# Shaping a minibinder against a Bacillus cytosolic protein

The starting design is a 64-residue, three-helix minibinder that lays its first helix across the strands of its target, a cytosolic protein from Bacillus. Every structure here, and every gain or loss in binding, is a computational estimate rather than a measurement.

Target sequence: MTLGQKFKRFMSNHTETSDEHPVSELKSHYYKSTNAQVFQALEAMLSGHASYQVTSVSAERGEISANISMPKKAFLVATVISIRPFETAVDFNVTTETALPTDFGYSEKTVFSLYDELDKQLPRIDRS

Starting design: MTEYEIIKIYMKERRALLRKYSKLMVQGNEGSPEAKEILKAMKENDENYPAQKEEFKEKEKAAQ

Co-folded model of the target and the binder:
Amino acid sequence: MTLGQKFKRFMSNHTETSDEHPVSELKSHYYKSTNAQVFQALEAMLSGHASYQVTSVSAERGEISANISMPKKAFLVATVISIRPFETAVDFNVTTETALPTDFGYSEKTVFSLYDELDKQLPRIDRS
Amino acid sequence: MTEYEIIKIYMKERRALLRKYSKLMVQGNEGSPEAKEILKAMKENDENYPAQKEEFKEKEKAAQ
């Protein structure tokens, strides 16, 4: 990733994950777990967080959305998709509600925190 | 096209739609013509969701 790409990433209010993400820590996390196991853990994590208000839950489509109220207002979407038996991915999409061209890394730190918490609950697959 | 390639295409399309959707949600523009087009595209993309197949469930059950 070039210095220009690093600057544009940092000058943003939005963070999303993907298998092809140039930042290692923002590549999608995979778990040796069923779709239902991952979705249940994700729903419990988001519903139990005091700063989050879940706005939509679809186990059928593996998707949960939530508003984040503190410390900074943001919108979160989490997605769950299985690619093989016991191989299930989670992706996050966080957008900070701000008029500034940057959220000073808030959406990115939020994704790191969500993945750290989920990794403690589910058996993460190393996909380096 | 393999199942894995189909899943990857779905995820790529969904990611792009969610990026646009999330922007609208934080701006409060849910009623705009742009929002309606994104929501329509998301509904169409919902139909492409690669639901967990019965053979996945059978293999998961057999491993327990």
């Amino acid at each position: 990733m070039t210095l220009g790409q690093k600057f544009k990433r940092f000058m943003s209010n939005h963070t999303e994950t993907s298998d092809e993400h140039p930042v290692s820590e923002l590549k999608s996390h995979y778990y040796k777990s069923t779709n239902a196991q991952v979705f249940q853990a994700l729903e419990a994590m988001l519903s139990g967080h005091a700063s989050y208000q879940v706005t939509s839950v679809s186990a059928e489509r593996g998707e949960i959305s939530a508003n984040i109220s503190m410390p900074k207002k943001a919108f979160l979407v989490a997605t769950v998709i299985s690619i093989r038996p016991f191989e299930t991915a989670v992706d996050f999409n966080v957008t900070t509600e701000t008029a500034l061209p940057t959220d000073f890394g808030y959406s990115e730190k939020t994704v790191f925190s969500l993945y750290d918490e989920l990794d403690k609950q589910l058996p993460r697959i190393d996909r380096s | 096209m393999t199942e894995y390639e189909i899943i990857k295409i779905y995820m790529k399309e969904r990611r792009a739609l969610l990026r646009k959707y999330s922007k609208l949600m934080v701006q409060g523009n849910e009623g705009s013509p742009e929002a309606k087009e994104i929501l329509k595209a998301m509904k169409e993309n919902d139909e492409n969701y690669p639901a967990q197949k019965e053979e996945f469930k059978e293999k998961e059950k057999a491993a327990q």

Helix 1 covers the target's Ile83, Ile81, Val77 and Phe75, with basic side chains reaching nearby acids. Helix 2 meets target Arg61, and helix 3 rests against target Ser82 to Phe86. Each round makes substitutions in the working design, the best binder so far.

## Helix 1 and its surroundings

Round 1. Does predicted binding rise after Arg15→Lys, Leu18→Trp and Arg19→Leu?

Result: No, it falls sharply. Lys15 pairs with target Asp91 instead of Glu20, and Trp18 adds contacts with target Ile64 and Ala78. Leu19 cannot keep the salt bridge to target Glu16, a loss the extra packing may not repay.

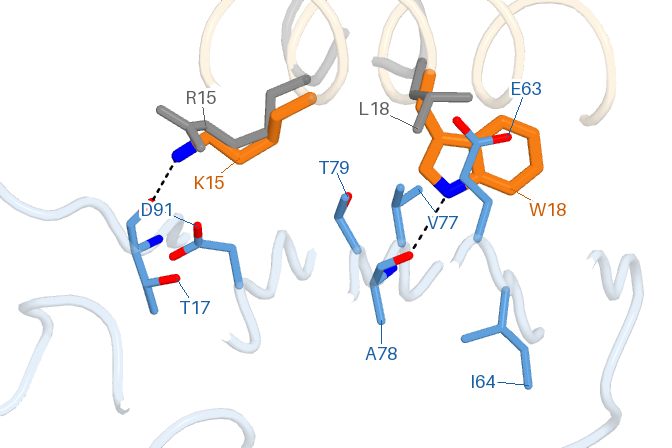
Leu18→Trp and Arg15→Lys near target Glu63, Val77 and Asp91, the old binder overlaid on the new pose, with old side chains gray, new ones orange and target residues blue. Each close-up shows one of several predicted models, with close polar atoms joined by dashes; the description keeps to bonds found in a majority of the models.

Round 2. True or false: Lys8→Met, Arg15→Ile, Tyr21→His and Glu60→Gln change predicted binding very little.

Result: False; it deteriorates greatly, and the binder cannot be placed reliably. Removing the charges that pair with target Asp19 and Glu20 is one plausible cause.

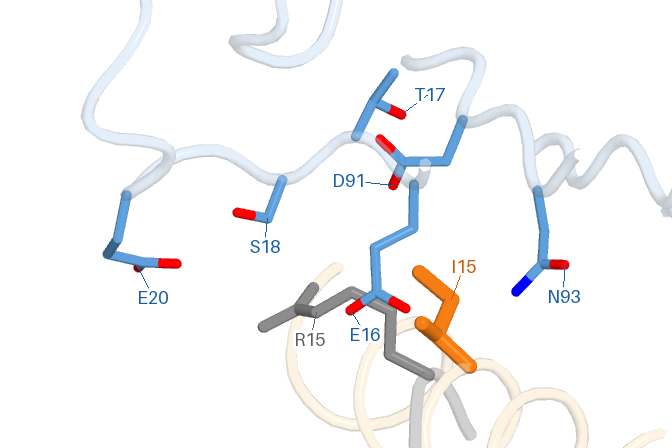
Arg15→Ile, overlaid on the earlier pose, near target Glu16, Ser18 and Glu20.

Round 3. Is the version with Tyr21→Leu, Ser22→Asn and Met25→Phe a better binder than the working design?

Result: No, it is predicted to be much poorer, with no dependable binding arrangement. All three original residues lie against target Phe75, so reshaping them together may spoil the fit around that ring.

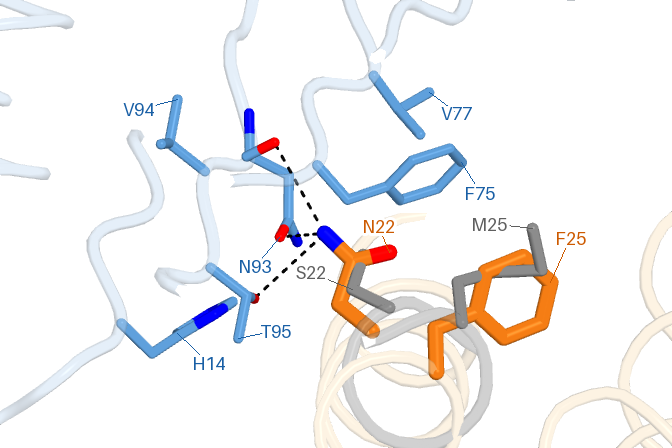
Ser22→Asn and Met25→Phe with target Phe75, Val77 and Asn93.

Round 4. After Lys8→Arg, Tyr49→Trp and Gln52→Asn, how well does the design bind?

Result: Much less well, by prediction. Position 8 trades a salt bridge with target Asp19 for a possibly repulsive approach to target Arg127. Trp49 moves from target Arg61 to Ile81, perhaps displacing binder Tyr10 and Pro50, which lose that contact. Asn52 gains a hydrogen bond to the target's Glu60 backbone.

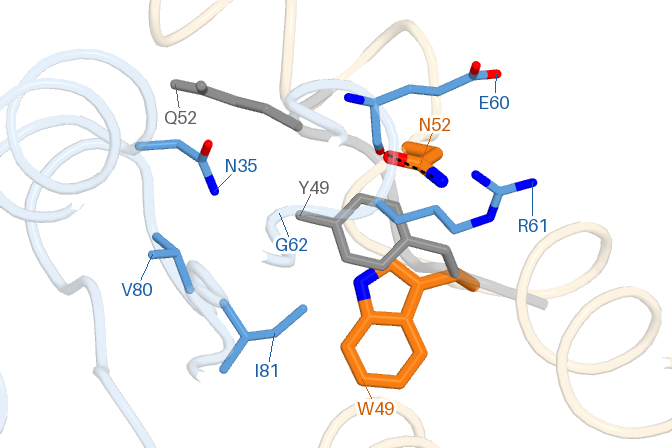
Tyr49→Trp and Gln52→Asn near target Glu60, Arg61 and Ile81.

Round 5. Should a binder with Tyr4→His and Phe56→Met be a priority to make?

Result: No; predicted binding falls. His4 adds a hydrogen bond to target Arg84, and Met56 touches the same residues as the ring it replaces. The cost may lie elsewhere, as binder Tyr49, Pro50 and Glu60 lose packing against target Arg61, Ile81 and Phe86, respectively.

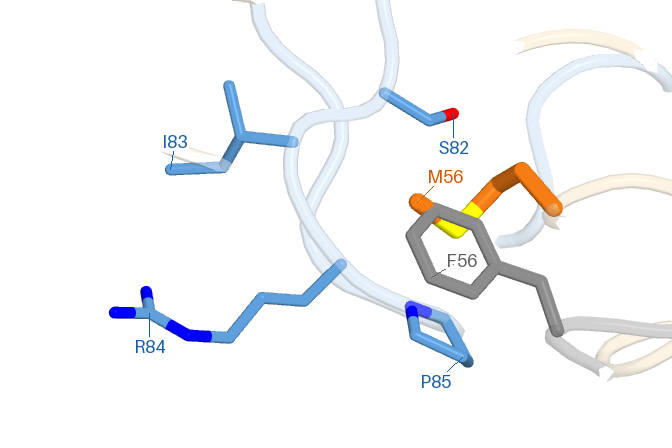
Phe56→Met beside target Ser82, Ile83, Arg84 and Pro85.

Round 6. Does the variant with Arg14→Leu and Arg19→Ala outperform the working design?

Result: No, it is predicted to underperform badly. Salt bridges to target Glu63 and Glu16 disappear, the shorter nonpolar side chains hardly reach the surface, and the binder shifts. The arginines probably help hold helix 1 in register.

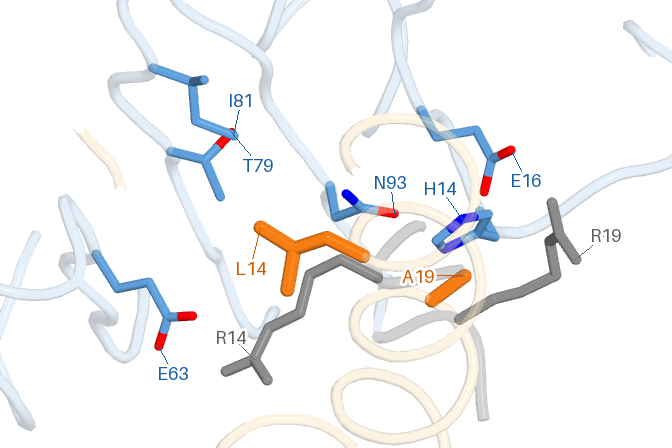
Arg14→Leu and Arg19→Ala with target His14, Glu16 and Glu63.

Round 7. Does predicted binding rise after Met11→Arg and Met42→Phe?

Result: Yes, it rises, and both substitutions enter the working design. Met11 only rests on target Ile81. Arg11 keeps that contact while forming salt bridges to target Asp19 and Asp91 and hydrogen bonds to target Ser28 and Tyr30, though binder Lys8 gives up its own bridge. A long stem with a charged tip suits this polar patch beside a hydrophobic residue. Phe42 makes no lasting target contact, so Arg11 is the likelier cause, but it is not tested alone.

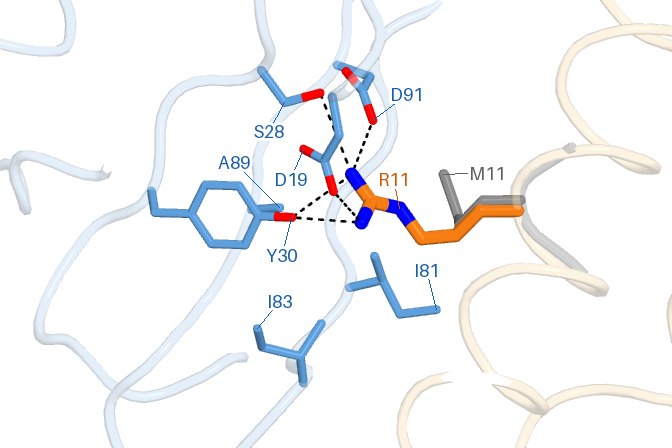
Met11→Arg among target Asp19, Ser28, Tyr30, Ile81 and Asp91.

## Helix 3 and the loop before it

Round 8. True or false: Ser22→Gly, Tyr49→Lys and Lys53→Gln leave predicted binding nearly unchanged.

Result: False; it improves, and all three carry forward. Position 53 leaves the backbone of target Ala59 and Glu60 to lie on target Ile81 and hydrogen-bond to the Ser82 backbone, which may seat helix 3 better. Lys49 exchanges packing on target Arg61 for a bond to the target's Glu60 backbone. Gly22 gives up hydrogen bonds to target Asn93 and Thr95.

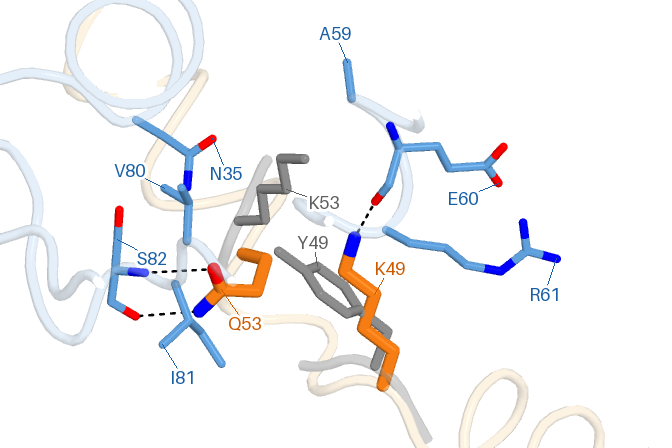
Lys53→Gln and Tyr49→Lys near target Glu60, Arg61, Ile81 and Ser82.

Round 9. Do Gln53→Lys and Glu60→Gln make a better binder than the working design?

Result: No, a poorer one is predicted. Position 53 lets go of target Ile81 and Ser82, and position 60 of target Thr34, Asn35, Pro85 and Phe86. Binder Phe56 also loses some packing, suggesting that helix 3 loosens.

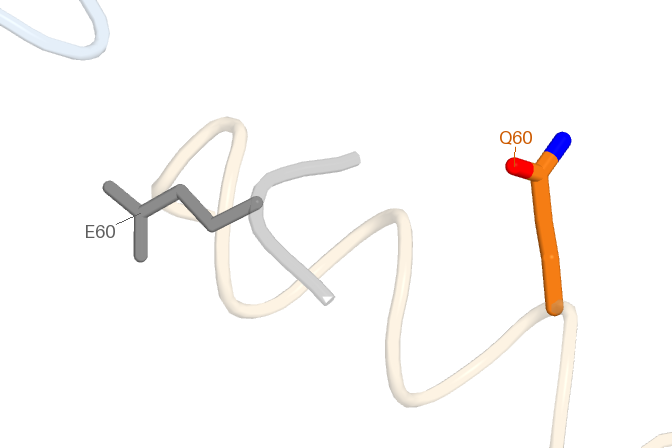
Glu60→Gln, the old binder overlaid on the new pose, with no target residue near enough to draw.

Round 10. How well does the design bind after Ile7→Val, Gly22→Asp, Lys23→Asn and Glu60→Gln?

Result: It is expected to bind far less well. The smaller Val7 loses target Ile83. Asp22 gains a hydrogen bond to target Thr95 but puts a charge against target Phe75, which may be costly. Asn23 remains peripheral and Gln60 stays engaged, so lost contacts explain the drop only partly.

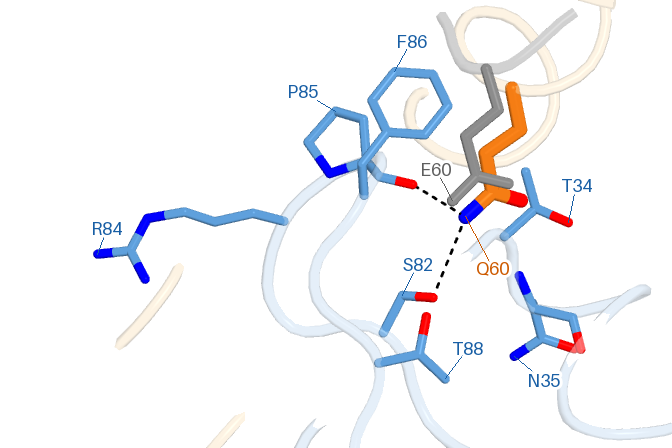
Glu60→Gln near target Thr34, Ser82, Pro85 and Phe86.

Round 11. Do Asp46→Lys and Gln53→Tyr deserve priority?

Result: No; computed binding falls steeply. Lys46 bridges to target Glu60 instead of Arg61, yet stays against that arginine, where like charges may repel. Tyr53 replaces the bond to the target's Ser82 backbone with bonds to target Asn35 and Val80.

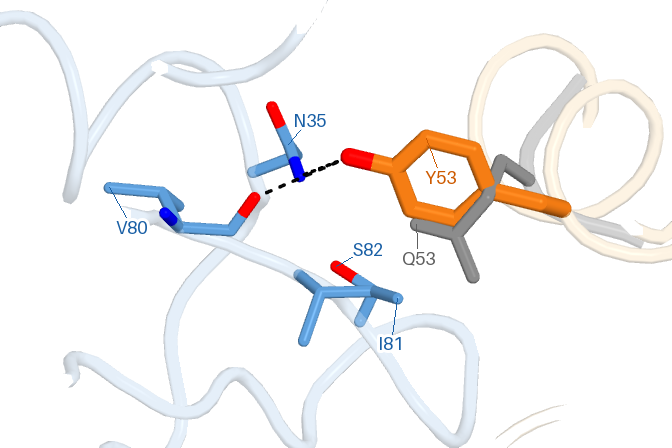
Gln53→Tyr with target Asn35, Val80, Ile81 and Ser82.

Round 12. Does the variant with Lys23→Leu and Glu60→Asp outperform the working design?

Result: No, it underperforms in the prediction. Leu23 settles against target Thr95, but Asp60 has no stable contact, and binder Gln53 loses target Ile81 and Ser82. Aspartate keeps glutamate's charge but may lack the reach.

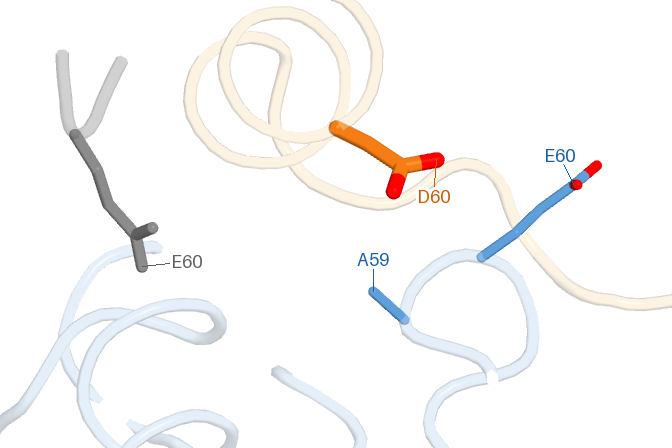
Glu60→Asp, the old binder overlaid on the new pose, with the target's Ala59 and Glu60.

Round 13. Does predicted binding rise after Asn29→Lys, Ile38→Val, Ala41→Leu and Lys49→Tyr?

Result: Yes, it rises, and all four are kept. The restored Tyr49 retains the bond to the target's Glu60 backbone and adds packing against target Arg61, while binder Pro50 regains target Ile81. The other three positions have no persistent target contact, but they could contribute by adjusting the binder's fold.

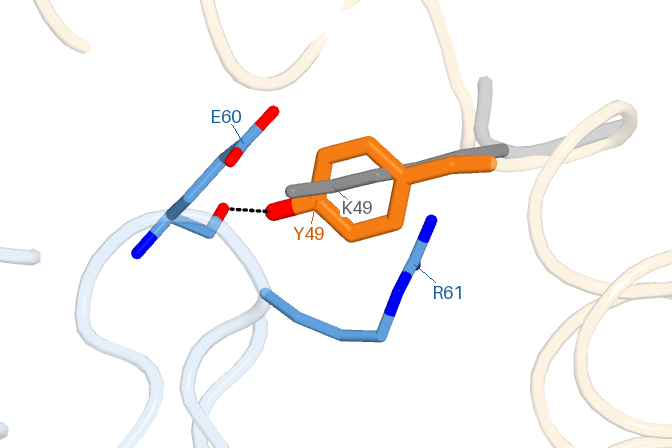
Lys49→Tyr beside target Glu60 and Arg61.

## Helix 2 and the helices flanking it

Round 14. True or false: Arg19→Asp, Asp46→Ala, Phe56→Lys and Ala63→Tyr hardly alter predicted binding.

Result: False; it deteriorates severely. Asp19 faces target Glu16 with a like charge, and Ala46 loses the salt bridge to target Arg61. Lys56 and Tyr63 come away from target Ser82 to Phe86, and the binder shifts, probably because all three helices lose anchors.

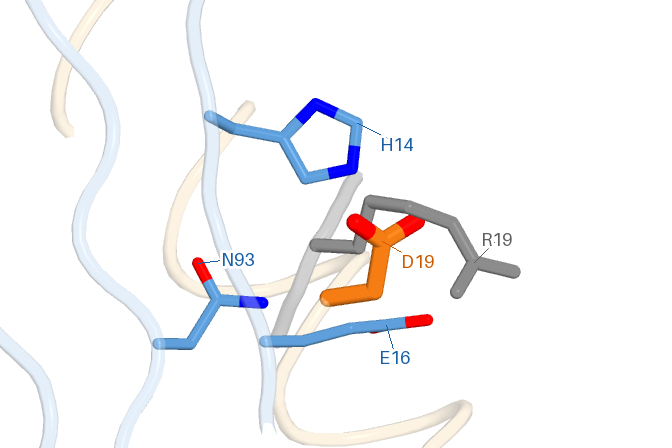
Arg19→Asp near target His14, Glu16 and Asn93.

Round 15. Is the version with Ile7→Met, Arg11→Lys, Asp46→Asn and Phe56→Tyr the better binder?

Result: No, it is modelled as far poorer. Met7 adds target Tyr30, and Lys11 keeps the arginine's partners. The trouble more likely lies with Asn46, which cannot form the salt bridge to target Arg61, or Tyr56, which leaves the surface as the binder repositions.

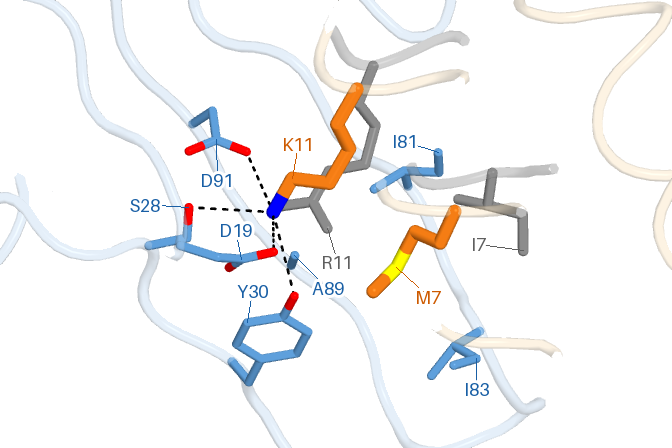
Arg11→Lys and Ile7→Met among target Asp19, Tyr30, Ile81 and Asp91.

Round 16. After Lys8→Met, Phe56→Trp and Glu60→Met, how well does the design bind?

Result: Far less well, by prediction. Met8 swaps a salt bridge with target Glu20 for contact with Ile83, Trp56 loses target Pro85, and Met60 loses hydrogen bonds to the target's Asn35 and Phe86 backbone. Nonpolar packing seems a poor replacement for these polar links.

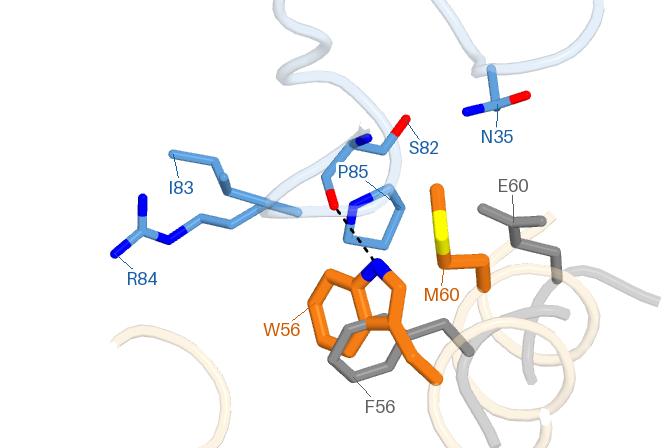
Glu60→Met and Phe56→Trp, the old binder overlaid on the new pose, near target Ser82, Arg84 and Pro85.

Round 17. Should Arg15→Gly with Glu60→Asp be prioritized?

Result: No; predicted binding drops greatly. Gly15 loses the salt bridge to target Glu16 and may destabilize helix 1. Asp60 retains only target Thr34, again suggesting that it is too short.

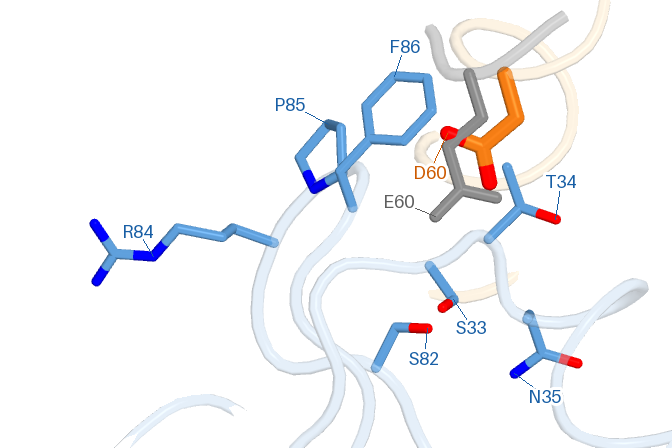
Glu60→Asp with target Thr34, Asn35, Pro85 and Phe86.

Round 18. Does the variant with Asp46→Leu and Glu60→Asn outperform the working design?

Result: No, its computed binding is much weaker. Leu46 still touches target Arg61 but cannot pair with its charge, and Asn60 disengages. The binder moves, consistent with the two acids helping to position it.

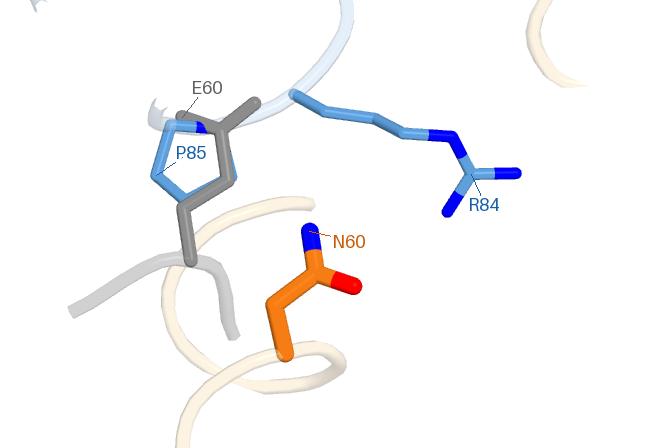
Glu60→Asn, the old binder overlaid on the new pose, with target Arg84 and Pro85.

## Helix 1 around target Phe75

Round 19. Does predicted binding rise after Leu18→Lys, Arg19→His, Gly22→Asp and Val26→Tyr?

Result: No, it falls a long way. Positions 19, 22 and 26 gain hydrogen bonds to target Thr95, Ser65 and Glu97, but His19 loses the salt bridge to target Glu16. Lys18 and Asp22 place charges against hydrophobic target Val77, probably at a cost, and binder Tyr21 and Met25 leave target Phe75.

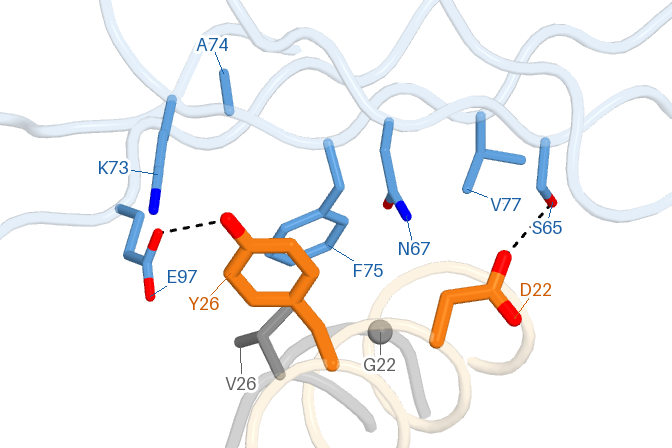
Val26→Tyr and Gly22→Asp, the old binder overlaid on the new pose, near target Ser65, Phe75 and Glu97.

## The whole interface

The best design comes from round 13 and is predicted to bind far better than the start, with a confidently modelled interface. It carries Met11→Arg, Ser22→Gly, Asn29→Lys, Ile38→Val, Ala41→Leu, Met42→Phe and Lys53→Gln.

Final design: MTEYEIIKIYRKERRALLRKYGKLMVQGKEGSPEAKEVLKLFKENDENYPAQQEEFKEKEKAAQ

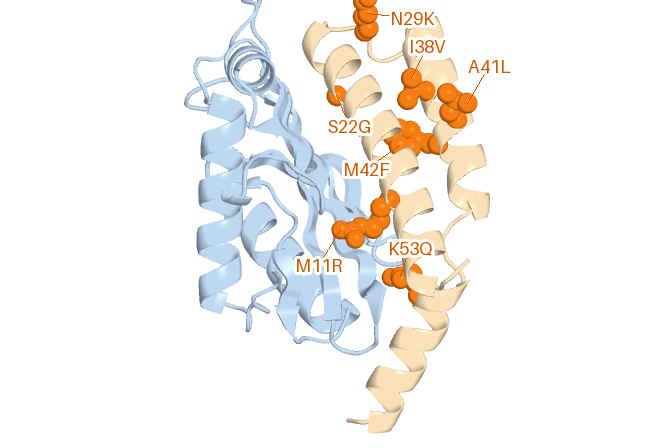
The final complex, target pale blue and binder pale orange, with side chains that differ from the start as orange spheres.

What does this target want from a binder? Substitutions always come in groups here, so each preference is an inference. On helix 1, the predictions favor long basic side chains: Arg11 for target Asp19 and Asp91, Arg14 for target Glu63, and Arg15 and Arg19 for target Glu16. They also favor nonpolar or aromatic cover, with Ile7 on target Ile81 and Ile83, Leu18 on target Val77, and Tyr21 and Met25 on target Phe75, beside a small residue at binder position 22.

Beyond that helix, they favor Asp46 and Tyr49 at target Arg61, Gln53 at target Ser82, Phe56 along target Ser82 to Pro85, and a glutamate at binder position 60 that reaches the backbone of target Asn35 and Phe86. They disfavor removing or reversing the paired charges, putting charge on target Phe75 or Val77, and replacing binder Phe56 or Glu60, even with close chemical relatives.